Biochemist: What are the two sequences?

Structural biologist: The target is the bacterial small ribosomal subunit protein bS6: MTKYEILYIIRPNIEEEAKKALVERFDSILTDNGAANLESKDWETRKLAYEIQDFREGIYHIVTLEAATDSEALSEFDRLAKINGDILRHMITKVEA

The starting binder is an antibody Fv, numbered sequentially along each chain: VH: QVQLVQSGAEVKKPGSSVKVSCKASGGAISKLAISWVRQAPGQGLEWMGWIFPDMALLNYAQKFQGRVIITADESSNTAYMELNSLKSEDTAVYYCAKALTEREGGVPFYDLGVLGIWGQGTMVTVSS VL: DIVLTQTPLSLPVSLGDQASISCRSSQSLVNSNGYSFLHWYLQKPGQSPKLLIYKVSNRASGVPDRFSGSGSGTDFTLKISRVEAEDLGVYFCSQGSIFIDITFGAGTKLELK

This is the structural model for those sequences.
Amino acid sequence: MTKYEILYIIRPNIEEEAKKALVERFDSILTDNGAANLESKDWETRKLAYEIQDFREGIYHIVTLEAATDSEALSEFDRLAKINGDILRHMITKVEA
Amino acid sequence: QVQLVQSGAEVKKPGSSVKVSCKASGGAISKLAISWVRQAPGQGLEWMGWIFPDMALLNYAQKFQGRVIITADESSNTAYMELNSLKSEDTAVYYCAKALTEREGGVPFYDLGVLGIWGQGTMVTVSS
Amino acid sequence: DIVLTQTPLSLPVSLGDQASISCRSSQSLVNSNGYSFLHWYLQKPGQSPKLLIYKVSNRASGVPDRFSGSGSGTDFTLKISRVEAEDLGVYFCSQGSIFIDITFGAGTKLELK
């Protein structure tokens, strides 16, 4: 099991209930595809260094998880995040080898 | 594979500014997290800040807050570090360095605290 | 801010010796707000630093297996099983992540006796 960290930016004008649903959906995408020990929290709303999709702020959300190196959790997250209109950007970090 | 080539050495007077460039090849600057690190002669390494355009991240070390400006220009594929109000203690070699990036199954993994590829360094001398 | 203390600051060796360099952090690199990791760089005279070991124990590409890293909590070690001439230079430990500003140790100079 390898530990991973995902940072993603949510559009700042999202309605609070829609944001909760988005986070829960993407948490479920991870756990449904083999992630364990998932911890998910907002980091902060912050001013973007560069404008993204006409937004100058964004909600940064952090997820930590454990998954096998051959699990589909990260690839499925990456695929679905790319096409979701409420997620502006995301990045994935390996925490432990 | 990514390479970072920096601008040439500069000699500056106290109170002036310097702008060091870091041109990337083998990858788009927008996909790179670039840190700036300096090393005074005979001294250790000091991190100044980073930029990651794709994630709209820009962060400065507390010591340099207010004096340093880090930017990236996609059209020239170049990152810049500008240091203002120069003092003699700013005499150093200035490096740009790219965070380690690994790919598995088409998915990029970023290790923002790991400086995997370094530029050759730019000597900035501040003297009267 | 996380301070890294390297010991020793100078390490004289003979070629073929085993060498061990210590790095101690002022606080744990793991906390409730995020993670930071211990890395090692080698700077040879007149060159830019080069990544040797990242995230405690992972060797960077092209780094020989005589280099190994270990540690946890606040105490970390870089070992060289058999020192070669090309290993001479200054070793820096470093830590950092997206949430924790990058800092470096003061360096350990590995030099011939």

All structures here are predicted, and every outcome is computed from them rather than measured.

Biochemist: Where does the antibody sit?

Structural biologist: Mainly against the target's sheet. CDR-H2 reaches target Leu7, Ile9, Arg89 and the loop around Tyr50. CDR-H3 follows the target strand from Met91 to Lys94, while VL meets target Trp43, Ile62 and Val95.

Biochemist: Taking that as the baseline, what does VH M55S do?

Structural biologist: The modelled interface deteriorates sharply. VH Met55, in CDR-H2, nestles against target Leu7, Ile9, Arg89, His90 and Met91. Serine hardly reaches this patch, and both the position's backbone hydrogen bond to target Tyr60 and the neighbouring salt bridge to Arg89 disappear. It is probably too short and polar.

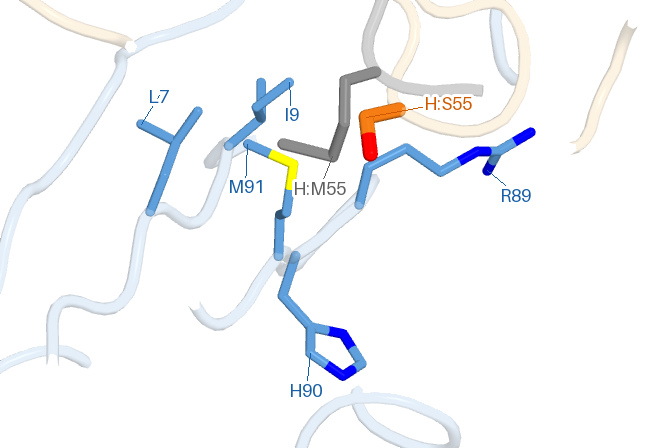
VH M55S beside target Leu7, Ile9, Arg89, His90 and Met91, with the old side chain gray, the new one orange and target residues blue. The close-ups each come from a single predicted structure, whose polar contacts are dashed; the text goes by what most predictions agree on, which may be fewer bonds.

Biochemist: And VH P53Q, in the same loop?

Structural biologist: It scores level with the baseline and is not kept. Glutamine rests against target Tyr50, which proline only grazes, but the extra contact brings no evident benefit.

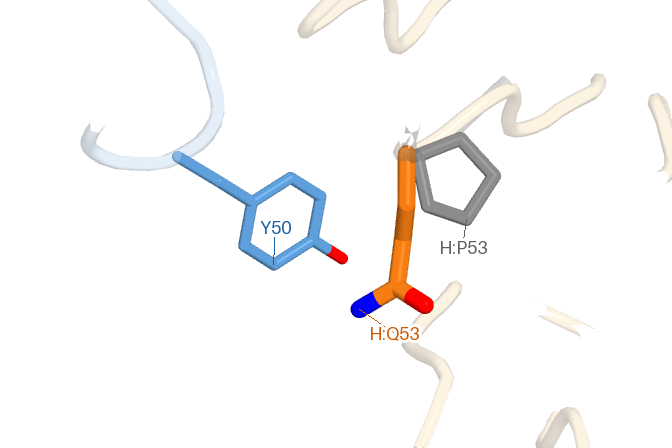
VH P53Q beside target Tyr50.

Biochemist: What about VH P53N with VH E104V?

Structural biologist: Predicted affinity falls. Asparagine lies against target Tyr50 and hydrogen bonds to it through its own backbone. In CDR-H3, however, valine gives up the salt bridge from VH Glu104 to target Lys94. That loss is a plausible cause, though the two mutations are not separated.

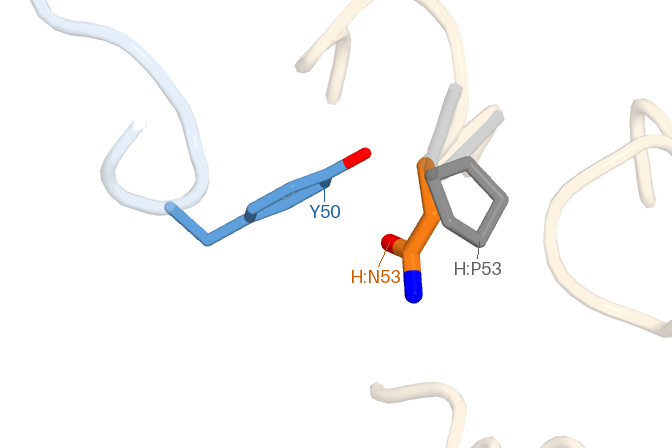
VH P53N beside target Tyr50.

Biochemist: How does VH D54Y fare?

Structural biologist: It is predicted to be advantageous and becomes the baseline. VH Asp54 forms a salt bridge with target Arg89. Tyrosine gives that up but keeps the backbone hydrogen bond, lies against the arginine and adds a hydrogen bond to the backbone of target His90. Together, these apparently outweigh the charge pair.

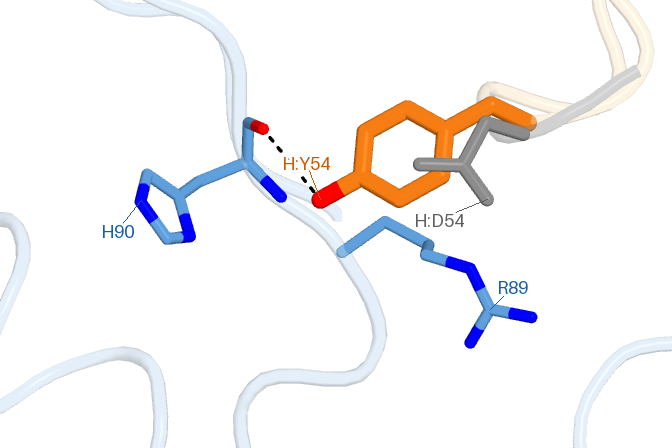
VH D54Y beside target Arg89 and His90.

Biochemist: With Tyr54 in place, what does VH F109Y do?

Structural biologist: Predicted affinity holds steady, so the baseline stays. This CDR-H3 ring still touches target Tyr4 and Ile92, while trading Leu74 for Lys94. There seems to be room for the hydroxyl.

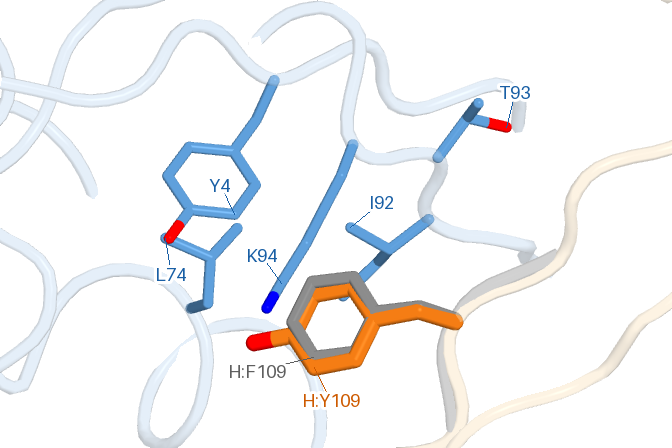
VH F109Y beside target Tyr4, Leu74, Ile92, Thr93 and Lys94.

Biochemist: And VH Y54E together with VH E104Y?

Structural biologist: That candidate scores below the baseline. Glutamate at 54 retains contact with target Arg89 but loses the hydrogen bond to His90. Tyrosine at 104 only brushes target Lys94 and cannot form the salt bridge. Either loss could be responsible.

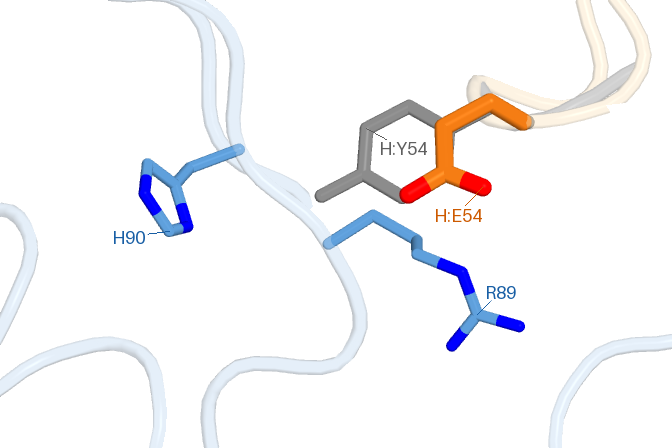
VH Y54E beside target Arg89 and His90.

Biochemist: What happens with VH E104D and VL F99V?

Structural biologist: The pair is predicted to be damaging. Aspartate preserves the salt bridge to target Lys94. In CDR-L3, VL Phe99 spans target Glu5, Trp43 and Ile62, whereas valine reaches only Trp43. I suspect the lost coverage, although the shorter acid may contribute.

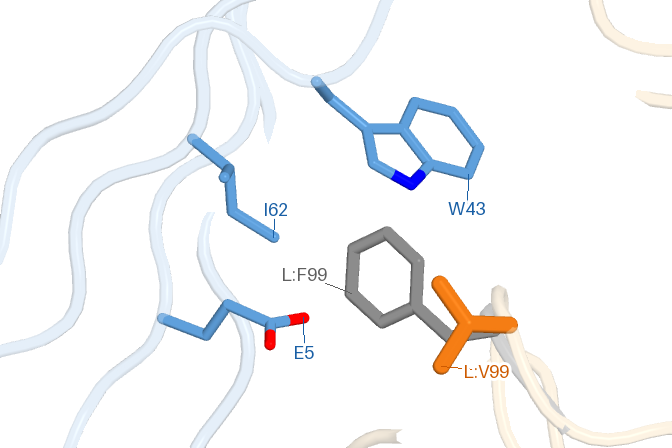
VL F99V beside target Glu5, Trp43 and Ile62.

Biochemist: How about VL F37Y, in CDR-L1?

Structural biologist: The modelled interface is no better or worse, and the baseline stands. Tyrosine keeps the contacts with target Val95 and Glu96 and adds a hydrogen bond to the Val95 backbone. That bond may merely replace one to water.

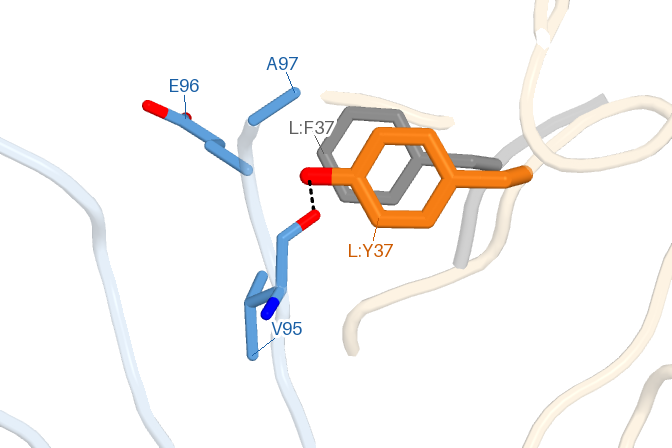
VL F37Y beside target Val95, Glu96 and Ala97.

Biochemist: What does VH M55K do?

Structural biologist: Predicted affinity falls steeply. Lysine touches target His90 and Met91 and hydrogen bonds to the His90 backbone, but abandons Leu7, Ile9 and Arg89. VH Tyr54 also stops lying against Arg89. Length alone seems insufficient, as a charged tip suits this hydrophobic patch poorly.

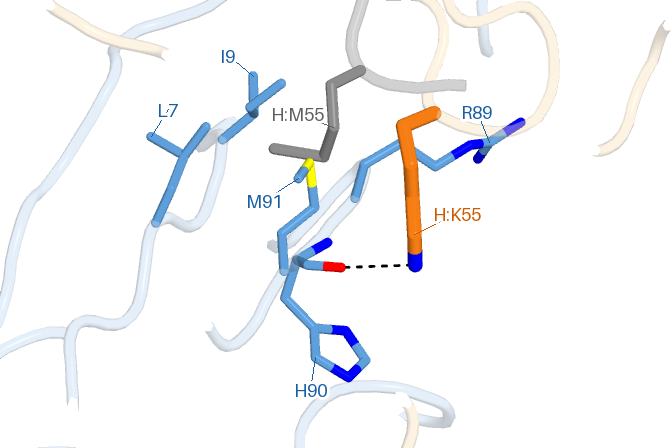
VH M55K beside target Leu7, Ile9, Arg89, His90 and Met91.

Biochemist: And VH Y54H with VL G34D?

Structural biologist: They are predicted to be tolerated, without displacing the baseline. Histidine reproduces tyrosine's interactions with target Arg89 and His90, suggesting that another ring capable of hydrogen bonding can serve. VL Gly34 skims target Glu5, and aspartate there makes no lasting contact.

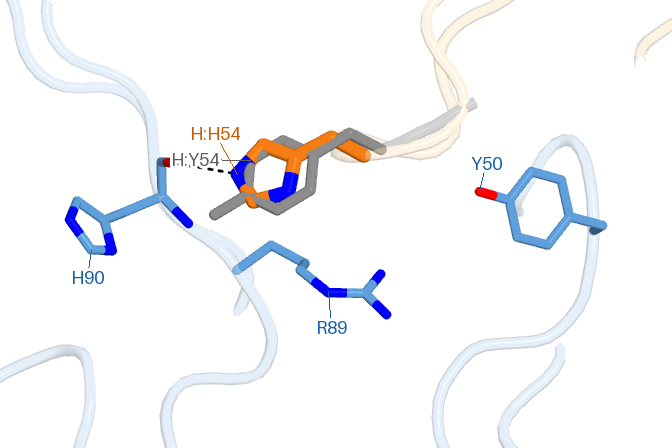
VH Y54H beside target Tyr50, Arg89 and His90.

Biochemist: What about VL G34Y alone?

Structural biologist: It scores about the same and is set aside. Tyrosine loses glycine's faint contact with target Glu5 and finds no stable partner, so this CDR-L1 position appears peripheral.

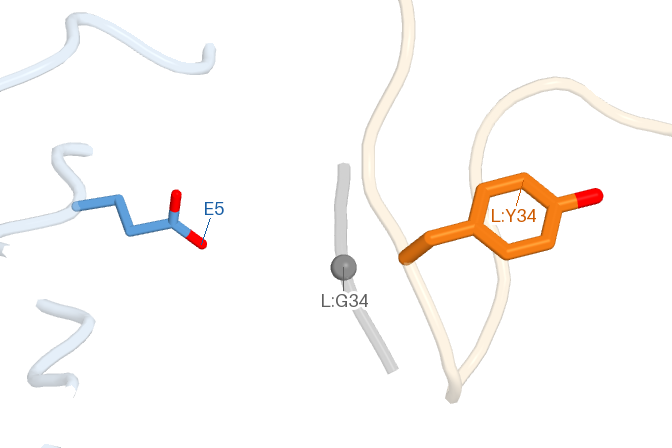
VL G34Y near target Glu5.

Biochemist: How do VH P53V and VH L57S fare together?

Structural biologist: Predicted affinity is essentially unchanged, as is the baseline. Valine draws back from target Tyr50, and serine gives up leucine's contacts with target Arg46 and Tyr60. VH Phe52 loses target Met91, and VH Met55 loses Arg89 and its bond to Tyr60. VH Ala56 gains contact with Tyr50, but the contacts don't explain why so much loss is tolerated.

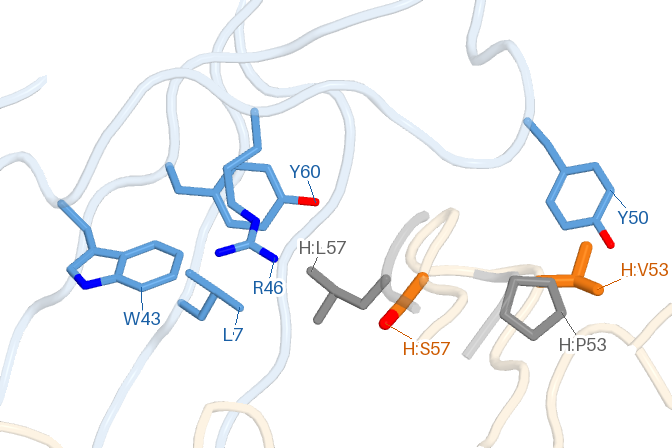
VH L57S and P53V beside target Leu7, Trp43, Arg46, Tyr50 and Tyr60.

Biochemist: And VH D111S with VH L112F, in CDR-H3?

Structural biologist: This candidate scores far below the baseline. Serine loses aspartate's marginal contacts with target Thr93 and Lys94, while phenylalanine touches target Met91 just as leucine does. Such small differences don't account for the drop. Crowding or an altered loop shape is possible.

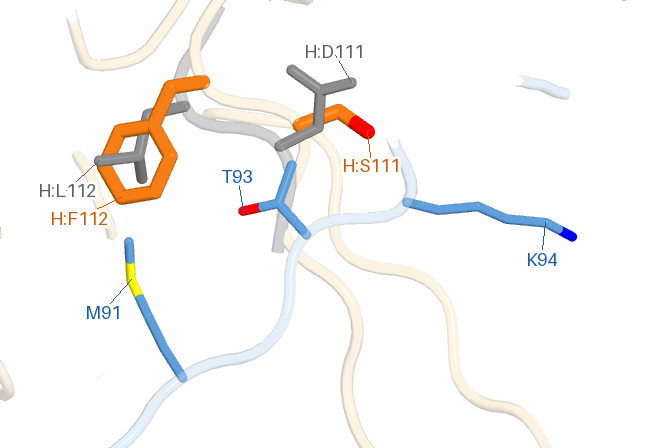
VH L112F and D111S beside target Met91, Thr93 and Lys94.

Biochemist: What does VH F52N do?

Structural biologist: It is predicted to be severely damaging. Asparagine scarcely reaches target Met91, and VH Tyr54 loses its hydrogen bond to target His90. Since an earlier candidate tolerates losing the Phe52 contact with Met91, the ring may matter also as a support for CDR-H2.

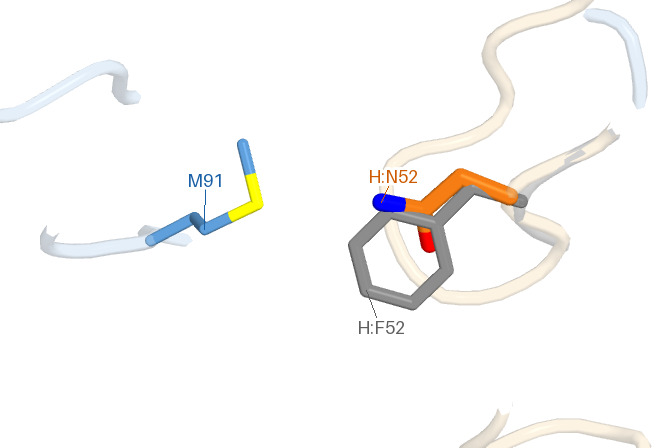
VH F52N beside target Met91.

Biochemist: And VH M55W?

Structural biologist: The modelled interface deteriorates greatly. Tryptophan touches target Arg89, His90 and Met91 but misses Leu7 and Ile9, as serine and lysine essentially do. Hydrogen bonds from VH Tyr54 to target His90 and VH Ala56 to target Tyr60 also vanish. The rigid ring probably cannot fit where flexible methionine does.

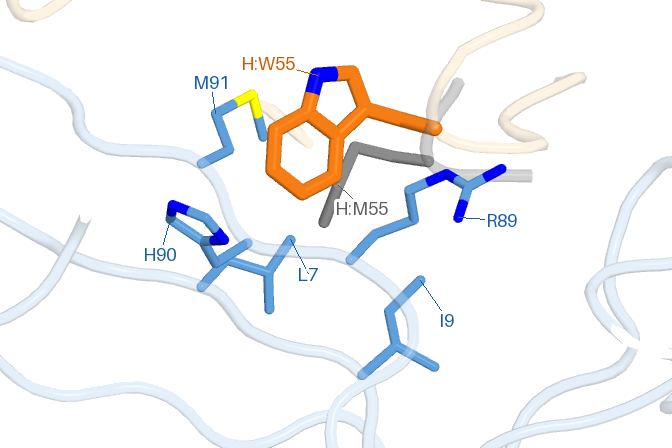
VH M55W beside target Leu7, Ile9, Arg89, His90 and Met91.

Biochemist: What about VH F109Y combined with VL F37I?

Structural biologist: The modelled interface improves, and both mutations enter the baseline. Tyrosine here keeps phenylalanine's contacts with target Tyr4, Leu74 and Ile92. Isoleucine stays against target Val95 but releases Glu96. F109Y alone is neutral, so the gain seems to need F37I, by itself or in combination. The contacts show no clear reason for it.

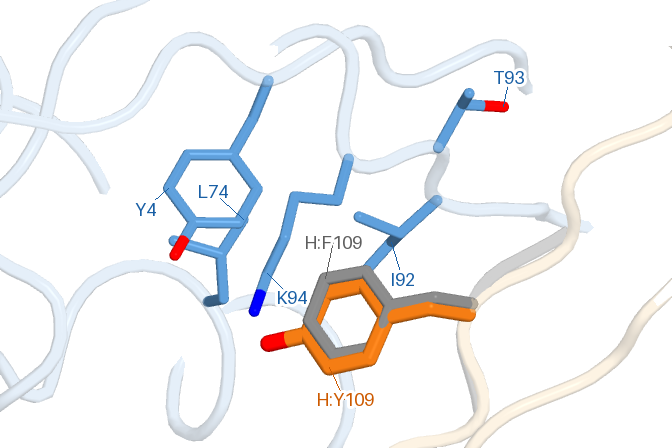
VH F109Y beside target Tyr4, Leu74, Ile92, Thr93 and Lys94.

Biochemist: From there, how do VH L112E and VL Y35G fare?

Structural biologist: Predicted affinity drops a long way. Glutamate exchanges leucine's hydrophobic contact with target Met91 for a hydrogen bond to Thr93, and brings a negative charge close to target Glu5. Glycine removes the CDR-L1 ring covering target Val95. Repulsion and lost packing may both contribute.

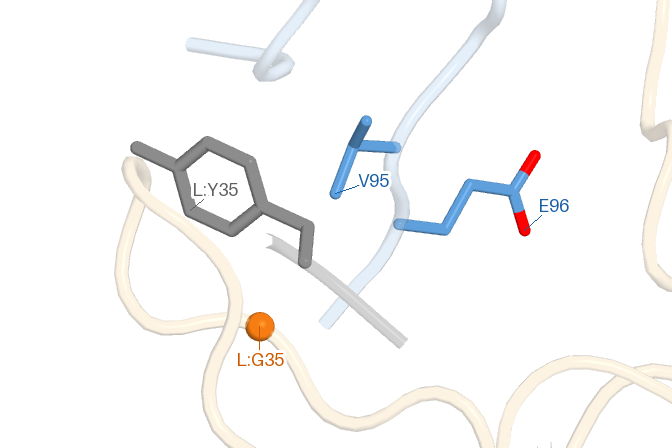
VL Y35G beside target Val95 and Glu96, with the old binder laid onto the new pose.

Biochemist: Which design comes out best overall?

Structural biologist: The one carrying VH D54Y, VH F109Y and VL F37I. It scores far above the start, with a confidently predicted interface: VH: QVQLVQSGAEVKKPGSSVKVSCKASGGAISKLAISWVRQAPGQGLEWMGWIFPYMALLNYAQKFQGRVIITADESSNTAYMELNSLKSEDTAVYYCAKALTEREGGVPYYDLGVLGIWGQGTMVTVSS VL: DIVLTQTPLSLPVSLGDQASISCRSSQSLVNSNGYSILHWYLQKPGQSPKLLIYKVSNRASGVPDRFSGSGSGTDFTLKISRVEAEDLGVYFCSQGSIFIDITFGAGTKLELK

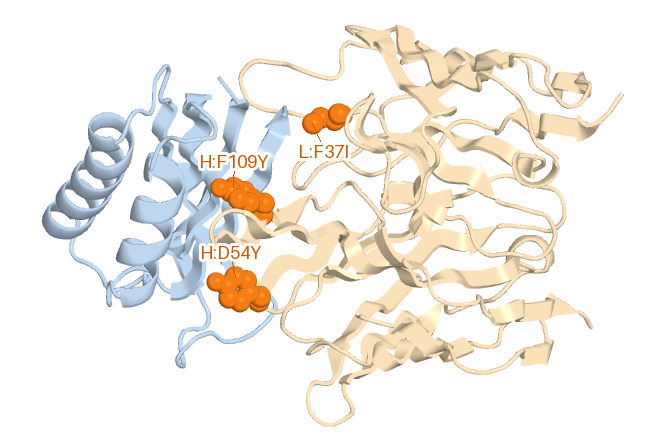
The whole final complex, with the target pale blue, the binder pale orange and side chains that differ from the start as orange spheres.

Biochemist: So what does this target want from a binder?

Structural biologist: The predictions favor hydrophobic coverage of its sheet, anchored by CDR-H2. The clearest preferences are methionine at VH 55, reaching target Leu7 and Ile9, and phenylalanine at VH 52, beside Met91. VH 54 does best with a ring that lies against target Arg89 and hydrogen bonds to His90, either tyrosine or apparently histidine. VH 109 accepts phenylalanine or tyrosine, and the best design pairs tyrosine with isoleucine at VL 37. VH Tyr110 pairs with the backbone of target Ile92, though no mutation probes it.

With less certainty, since the mutations come in pairs, they favor an acid at VH 104 for target Lys94, keeping VH Asp111 and Leu112, and aromatic rings at VL 35 and 99 for target Val95 and Trp43. VH 53, VH 57 and VL 34 look more permissive. They disfavor small polar, charged or bulky replacements for VH Met55, a small polar residue at VH 52, and possibly negative charge near target Glu5.